The surface that this minibinder covers on the HTH-type transcriptional regulator SinR is a patchwork: a stretch near the N-terminus, an exposed strand, hydrophobic side chains on nearby helices, and loops rich in acidic residues. All the structures and outcomes here are computed, so each verdict reflects a prediction and not a laboratory measurement.

The target sequence: MDNNISIIGLNIKRIRQEKGISAYRLAKEANVGASTISQIESGKRQSLNTKTIEKIANVLGVATDELLSVEEDVEYIVTDVEQTMHLVLSSDELTLDDIEMSAEEKAQLKMAIEIALNSIRKQRKK

The starting binder: QFIIRVRKVSDEDFERIERLIERLKRSGLSRREKRRILKELLAEILGIDVDEIRGAIPEIYIFIGKNTRIAVLVQLKDGRIILILRRRPPN

Computed backbone of the complex, before any changes:
């Protein structure tokens, strides 16, 4: 189970939502792959190269340092279903039917969720 | 939705967490007792009641561009998440 959080992804999502920019529009205007934005925001991708960071920052109208910052005065909001499920499955006292889930049971559920999410993604592509 | 807030703590407090985690790994304590002991220290450092803590991830990687930092993730029963990071020392 991956125990990681992408600060860049959380910052990109927060700033683009504050400015009313969809992930699709951001990818298009920054001339980056549409999956790049979704992957970094969901936590599936943890890092971006410097040139990509600059392109995204330019479209968002912010300095690159703002995308790279971790600050105490910021609320990082996670609404993405994939990232939400990763956090839930990382929970130490997660239960099913009042029985604590084992690592094996969590891995089984994680795989099923990933399969379902990938099916949804395929349905969205043309 | 999850709301994540960051708490930057002193090197000393972060080292207290790291040392506790290492002691617990070597102990013969049950998983339940290890969780309780860890939660008590985290609550002390955060200045909250231990009963507010649902659970914790003692080592999580925070990716910031090309850099990686280590944090402790604390899950609260009300759904908030606190990331505990080392405060950077002054230059």
């Amino acid at each position: 189970m991956d125990n990681n959080i992408s600060i860049i992804g959380l910052n990109i999502k927060r700033i683009r939502q504050e400015k009313g920019i969809s992930a699709y529009r951001l990818a298009k205007e920054a001339n980056v792959g549409a999956s790049t934005i979704s992957q970094i925001e969901s936590g599936k991708r943890q890092s971006l190269n410097t040139k990509t960071i600059e392109k995204i920052a330019n479209v968002l109208g912010v300095a690159t340092d703002e995308l790279l910052s971790v600050e105490e005065d910021v609320e990082y909001i996670v609404t993405d279903v994939e990232q939400t499920m990763h956090l839930v499955l990382s929970s130490d006292e997660l239960t099913l039917d009042d029985i604590e889930m084992s690592a094996e049971e969590k891995a089984q559920l994680k795989m099923a969720i990933e399969i379902a999410l990938n099916s949804i993604r395929k349905q969205r592509k043309k | 939705q999850f709301i994540i807030r960051v708490r930057k703590v002193s090197d000393e407090d972060f080292e207290r967490i790291e040392r506790l985690i290492e002691r617990l790994k070597r102990s013969g304590l049950s998983r339940r007792e290890k969780r309780r002991i860890l939660k008590e220290l985290l609550a002390e450092i955060l200045g909250i009641d231990v009963d507010e803590i649902r659970g914790a991830i003692p080592e999580i990687y925070i990716f910031i561009g090309k850099n990686t930092r280590i944090a402790v993730l604390v899950q609260l029963k009300d759904g908030r998440i606190i990331l505990i990071l080392r405060r950077r020392p002054p230059n």

The binder's first strand pairs with the target's backbone at Tyr76 and Val78, while its third strand runs along the target's Asn3 to Ile7. From its second helix, Arg31, Arg35 and Lys39 reach the target's acidic Asp92, Glu93 and Glu100. Each round makes substitutions in the running best, initially this design, and is compared with it.

Round 1 tries Glu59Asp + Gly65Glu, and the design ranks about the same. Position 59 hardly meets the target in either form. In a binder loop, Glu65 adds a backbone hydrogen bond with the target's Leu68 and rests against Ser69, but the binder's Lys8 loses its bond to the target's Val70. Gains and losses may cancel, and the starting design stays.

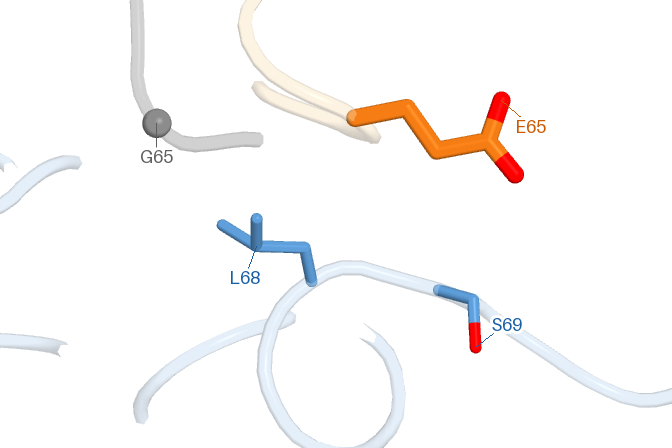
Gly65Glu near the target's Leu68 and Ser69, with the old binder laid onto the new pose, the old residue gray, the new one orange and target residues blue. These views use one predicted model apiece and draw its polar contacts as dashes; some don't hold up in repeat predictions, and the text doesn't count them.

With Tyr61Pro + Thr68Glu, round 2 ranks far better and becomes the running best. The contacts do not explain it. Tyr61, in the third strand, made backbone hydrogen bonds with the target's Asn3 and Ile5, whereas Pro61 only brushes that segment, and position 68 has no lasting target contact before or after. Proline restricts the backbone and might favor a useful local shape, but neither substitution can be credited alone.

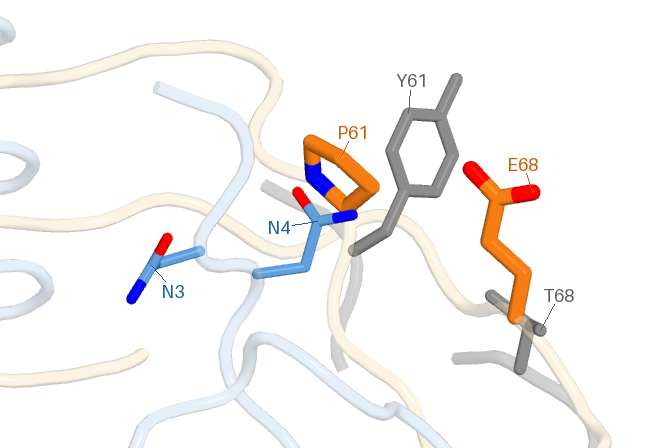
Tyr61Pro + Thr68Glu, shown with the target's Asn3 and Asn4.

Ile62Gln + Ile81Trp ranks far worse in round 3 and is dropped. The binder's Ile62 lay against the target's Ile5. Glutamine keeps that contact and adds hydrogen bonds to the backbone of Ile5 and Ile7, while Trp81, in the fifth strand, reaches the target's Leu87. Meanwhile the binder's Lys8 and Arg35 lose backbone bonds with the target. A polar amide among hydrophobic groups could be costly, as could tryptophan's bulk.

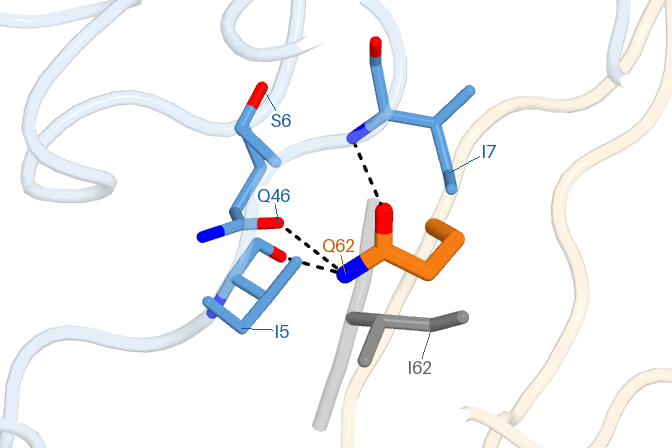
Ile62Gln beside the target's Ile5, Ser6, Ile7 and Gln46.

Round 4, Arg7Asn + Phe63Gln, also ranks far worse. Binder position 7 only grazes the target's Glu72 either way. Phe63, however, lay against the target's Asn4 and Gln46 and paired its backbone with Ile5 and Ile7. Gln63 keeps almost none of this, and the binder's neighboring Ile62 and Ile64 lose hydrophobic contacts too. A loosened third strand is the likely cause.

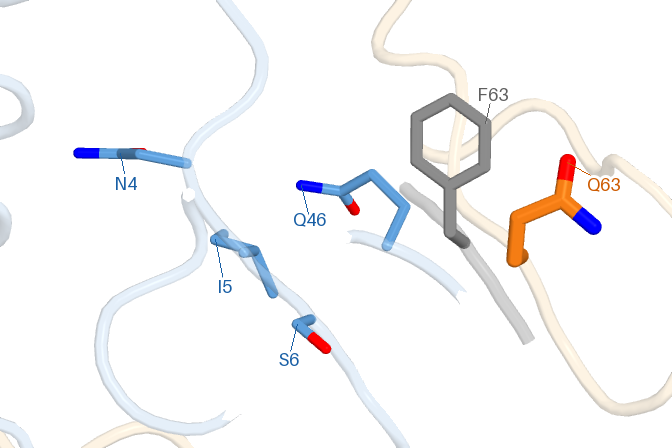
Phe63Gln with the target's Asn4, Ile5, Ser6 and Gln46.

In round 5, Arg54Ser + Ile62Val ranks worse. Position 54, in the binder's second strand, stays at the fringe of the target's acidic loop. Val62 still meets the target's Ile5 and adds Ile7, though the binder's Arg35 loses its bond to the backbone of the target's Asp92. The shorter side chain may fill the space less well, but the contacts give no clear answer.

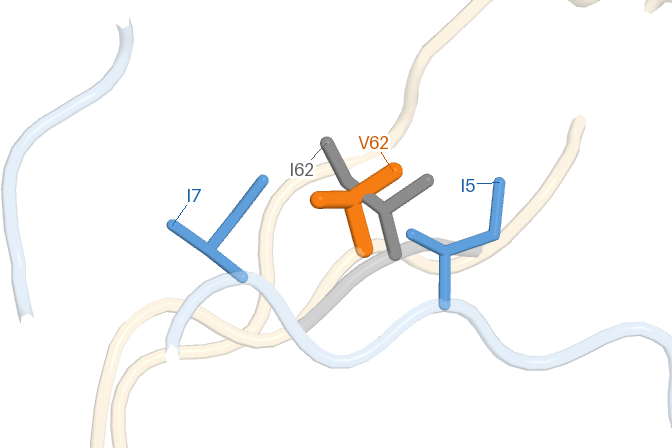
Ile62Val next to the target's Ile5 and Ile7.

Round 6 makes the single substitution Lys8Asn, which ranks worse. In the binder's first strand, Lys8 lay along the target's Val70 and Glu72 and donated a hydrogen bond to the Val70 backbone. Asparagine hydrogen-bonds to Glu72 but no longer reaches Val70. Lysine's length probably matters here, and its positive charge should suit such an acidic loop.

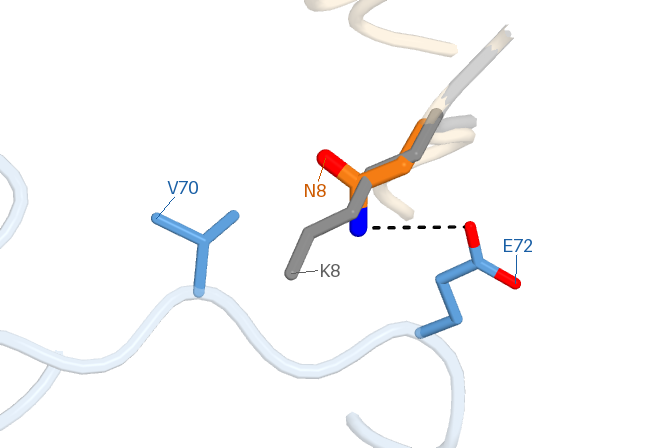
Lys8Asn near the target's Val70 and Glu72.

The pair in round 7, Ile64Val + Gln75Phe, ranks worse. Val64 retains the isoleucine's contacts with the target's Ile7 and Val70. In the binder's fourth strand, Gln75 hydrogen-bonded to the target's Ser91, and phenylalanine, with no polar group to offer, leans on Leu87 instead. That exchange may be a poor one, although the smaller valine could contribute.

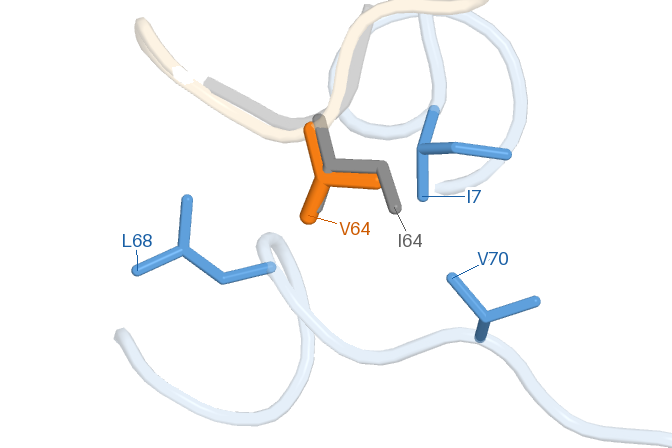
Ile64Val among the target's Ile7, Leu68 and Val70.

Gln75His, alone in round 8, ranks worse as well. Histidine touches the target's Ser91 without forming the hydrogen bond that glutamine made. Both replacements at this position lose that bond, which suggests that a flexible amide can meet the serine in a way these rings cannot.

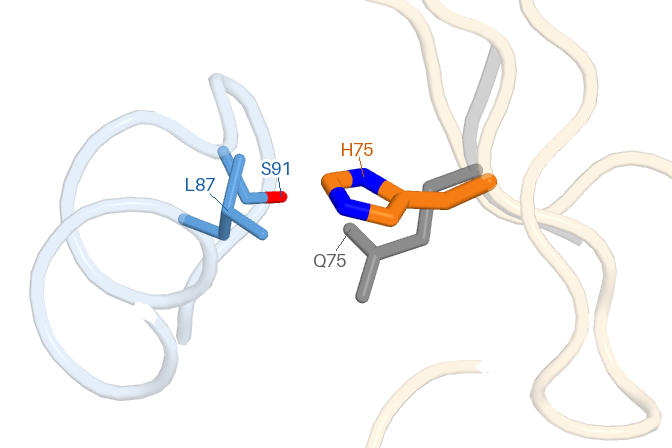
Gln75His with the target's Leu87 and Ser91.

Round 9 brings Phe2Tyr + Lys39Ala, and the result ranks worse. Like phenylalanine, the binder's Tyr2 pairs with the backbone of the target's Val78 and sits against Thr84, Leu87 and Val88. Ala39, by contrast, gives up lysine's salt bridge with the target's Glu93. The missing charge is the most visible loss, though a hydroxyl in a largely hydrophobic patch may also hurt.

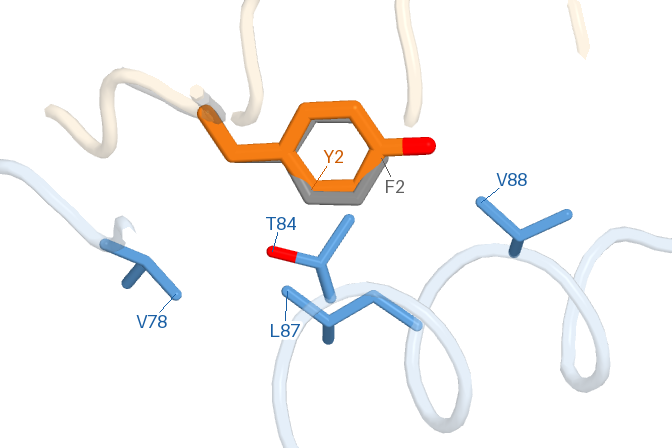
Phe2Tyr against the target's Val78, Thr84, Leu87 and Val88.

Phe2Leu ranks better in round 10 and is carried into the running best. Leucine keeps the backbone bond with the target's Val78 and the contacts with Thr84 and Leu87, but lets go of Val88. Since this is the only substitution, the gain belongs to it. A smaller hydrophobic side chain perhaps settles more comfortably between the target's strand and helix, even while touching less.

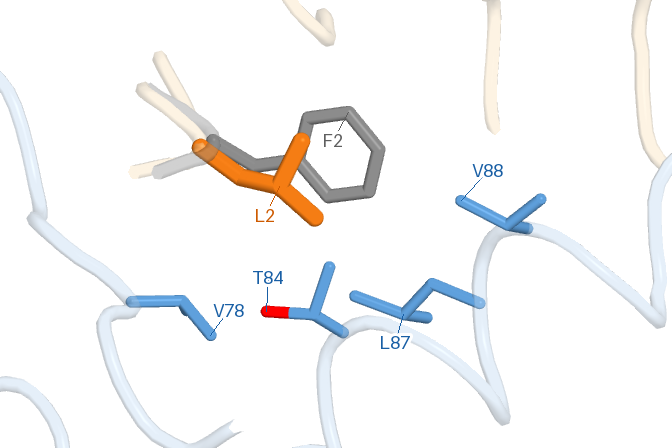
Phe2Leu against the target's Val78, Thr84, Leu87 and Val88.

Round 11 tests Lys39Arg + Arg54Ser, which ranks better, and both join the running best. Lys39 formed a salt bridge with the target's Glu93, and arginine's broad guanidinium group engages Asp92 too. Ser54 remains peripheral, but the binder's nearby Ala56 gains backbone hydrogen bonding with the target's Asp92. Arg39 is the more obvious contributor, though the two are not separated. Arg54Ser also appeared in round 5, a reminder that a pair's outcome need not describe each member.

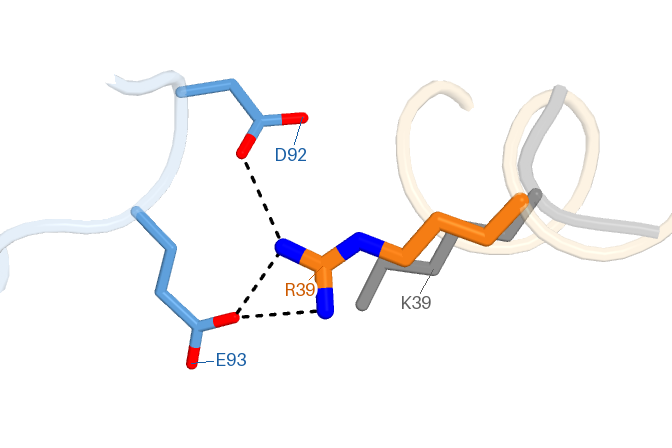
Lys39Arg facing the target's Asp92 and Glu93.

For Leu2Phe + Lys8Leu in round 12, the ranking is far worse. Phe2 recovers its earlier contacts with the target's Leu87 and Val88, while Leu8 touches Glu72 but loses Val70 and all of lysine's hydrogen bonds. The binder's Ala56 also loses its backbone pairing with the target's Asp92. Both substitutions plausibly cost something, since one reverses an earlier gain and the other puts a nonpolar group on an acidic loop.

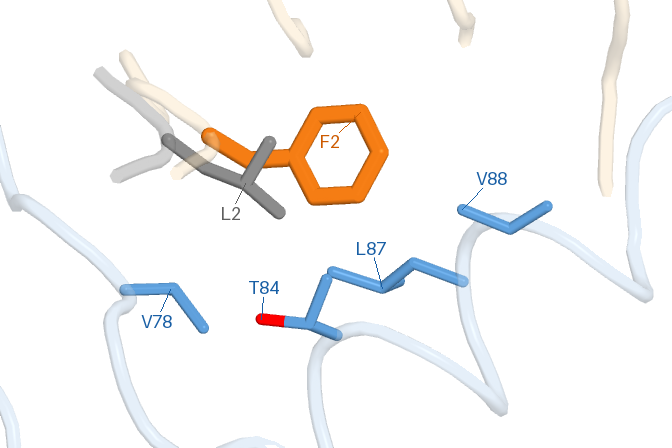
Leu2Phe with the target's Val78, Thr84, Leu87 and Val88.

Round 13 tries Lys8His, and it ranks worse. Histidine preserves contact with the target's Val70 and Glu72 and adds a side-chain hydrogen bond to Glu72, yet the bond to the Val70 backbone is gone. Asparagine, leucine and histidine all miss that bond and all lack lysine's full positive charge, so either feature could explain the preference.

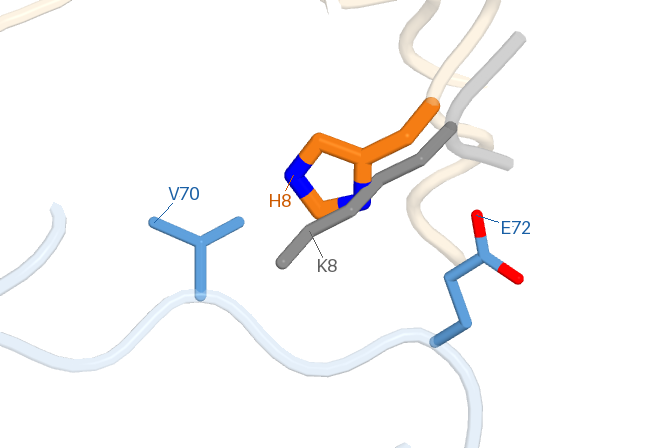
Lys8His near the target's Val70 and Glu72.

Lys66Met + Leu85Phe, in round 14, ranks far worse. Loop position 66 of the binder only skims the target with either residue. In the fifth strand, Phe85 keeps leucine's contact with the target's Val70 and extends to Ile7. Farther away, the binder's Ala56 loses its pairing with the target's Asp92, and Arg35 slips off Glu93. The larger ring may crowd the interface and shift the binder, though Met66 cannot be excluded.

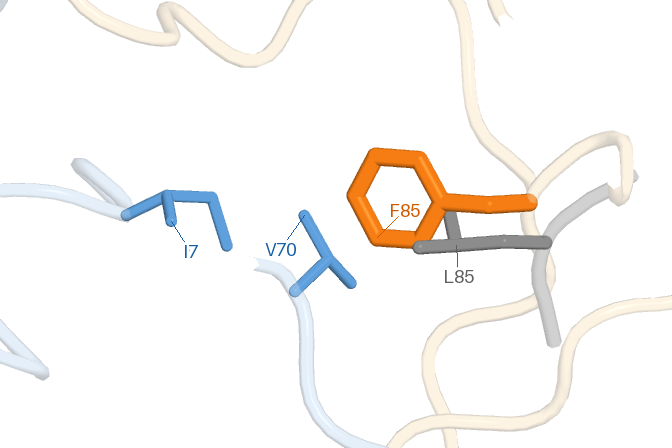
Leu85Phe beside the target's Ile7 and Val70.

In round 15, Pro61Ser + Phe63Asn ranks worse. Ser61 restores the backbone bonds with the target's Asn3 and Ile5 that proline lacked. Asn63 keeps the strand pairing and hydrogen-bonds to the target's Gln46, but loses phenylalanine's contact with Asn4. The added bonds are evidently not enough, and the aromatic surface, proline's rigidity or both may be worth more.

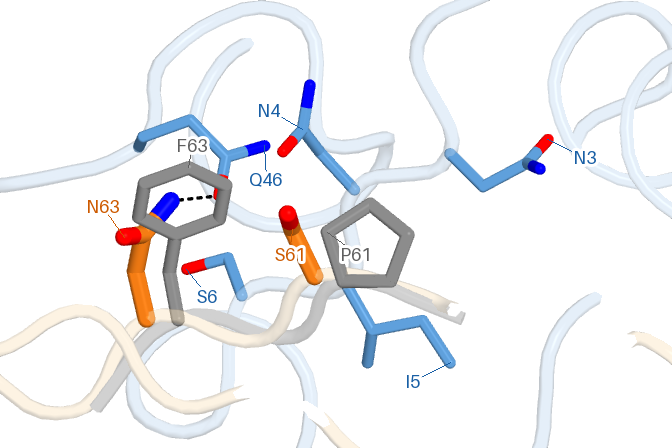
Pro61Ser + Phe63Asn along the target's Asn3, Asn4, Ile5, Ser6 and Gln46.

Round 16 introduces Leu2Glu + Ala56Asn and ranks far worse. The binder's Leu2 paired with the target's Val78 and nestled against Val78 and Thr84, whereas Glu2 makes only glancing contact. Asn56 loses the backbone bonds that alanine made with the target's Asp92. A charge is probably unwelcome in the hydrophobic patch, and asparagine may not fit alanine's place, but their shares are unknown.

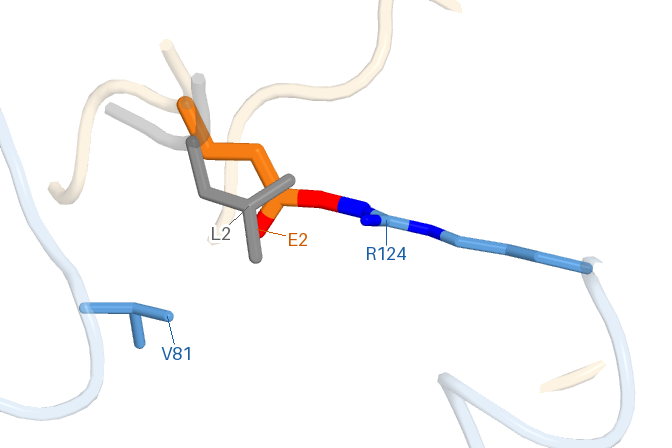
Leu2Glu, with the old binder laid onto the new pose and the target's Val81 and Arg124 drawn.

The overall best is the design from round 11, carrying Phe2Leu + Lys39Arg + Arg54Ser + Tyr61Pro + Thr68Glu. It ranks far better than the start, and its interface is predicted with confidence.

Its sequence: QLIIRVRKVSDEDFERIERLIERLKRSGLSRREKRRILRELLAEILGIDVDEISGAIPEIPIFIGKNERIAVLVQLKDGRIILILRRRPPN

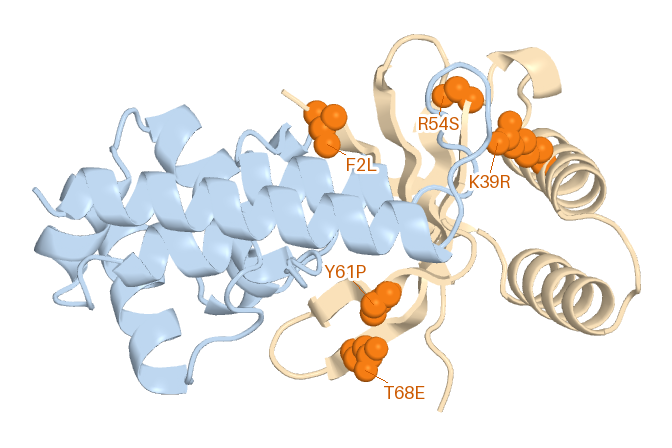
The whole final complex, with the target pale blue, the binder pale orange and side chains that differ from the start as orange spheres.

On this target, the predictions favor a binder that pairs strands with the backbone at Tyr76 and Val78 and at Ile5 and Ile7, then covers the adjoining surface with well-sized hydrophobic groups. Leucine is preferred to phenylalanine at binder position 2, beside the target's Val78 and Thr84. The binder's Ile62, Phe63, Ile64 and Leu85 are best retained over the target's N-terminal stretch and Val70, as is the Pro61 and Glu68 combination, although the evidence for these comes from paired substitutions.

Around the acidic loops, the predictions favor long, positive side chains on the binder: Lys8 for the target's Val70 and Glu72, and Arg35 and Arg39 for Asp92, Glu93 and Glu100. The binder's small Ala56 offers its backbone to the target's Asp92, and Gln75 supplies an amide for the target's Ser91. They argue against polar or charged residues at the hydrophobic positions, extra bulk at binder positions 81 and 85, rings at 75, and removing the charge at 8 or 39. Above all, they give no reason to chase contacts for their own sake, since several designs gain hydrogen bonds and still rank worse.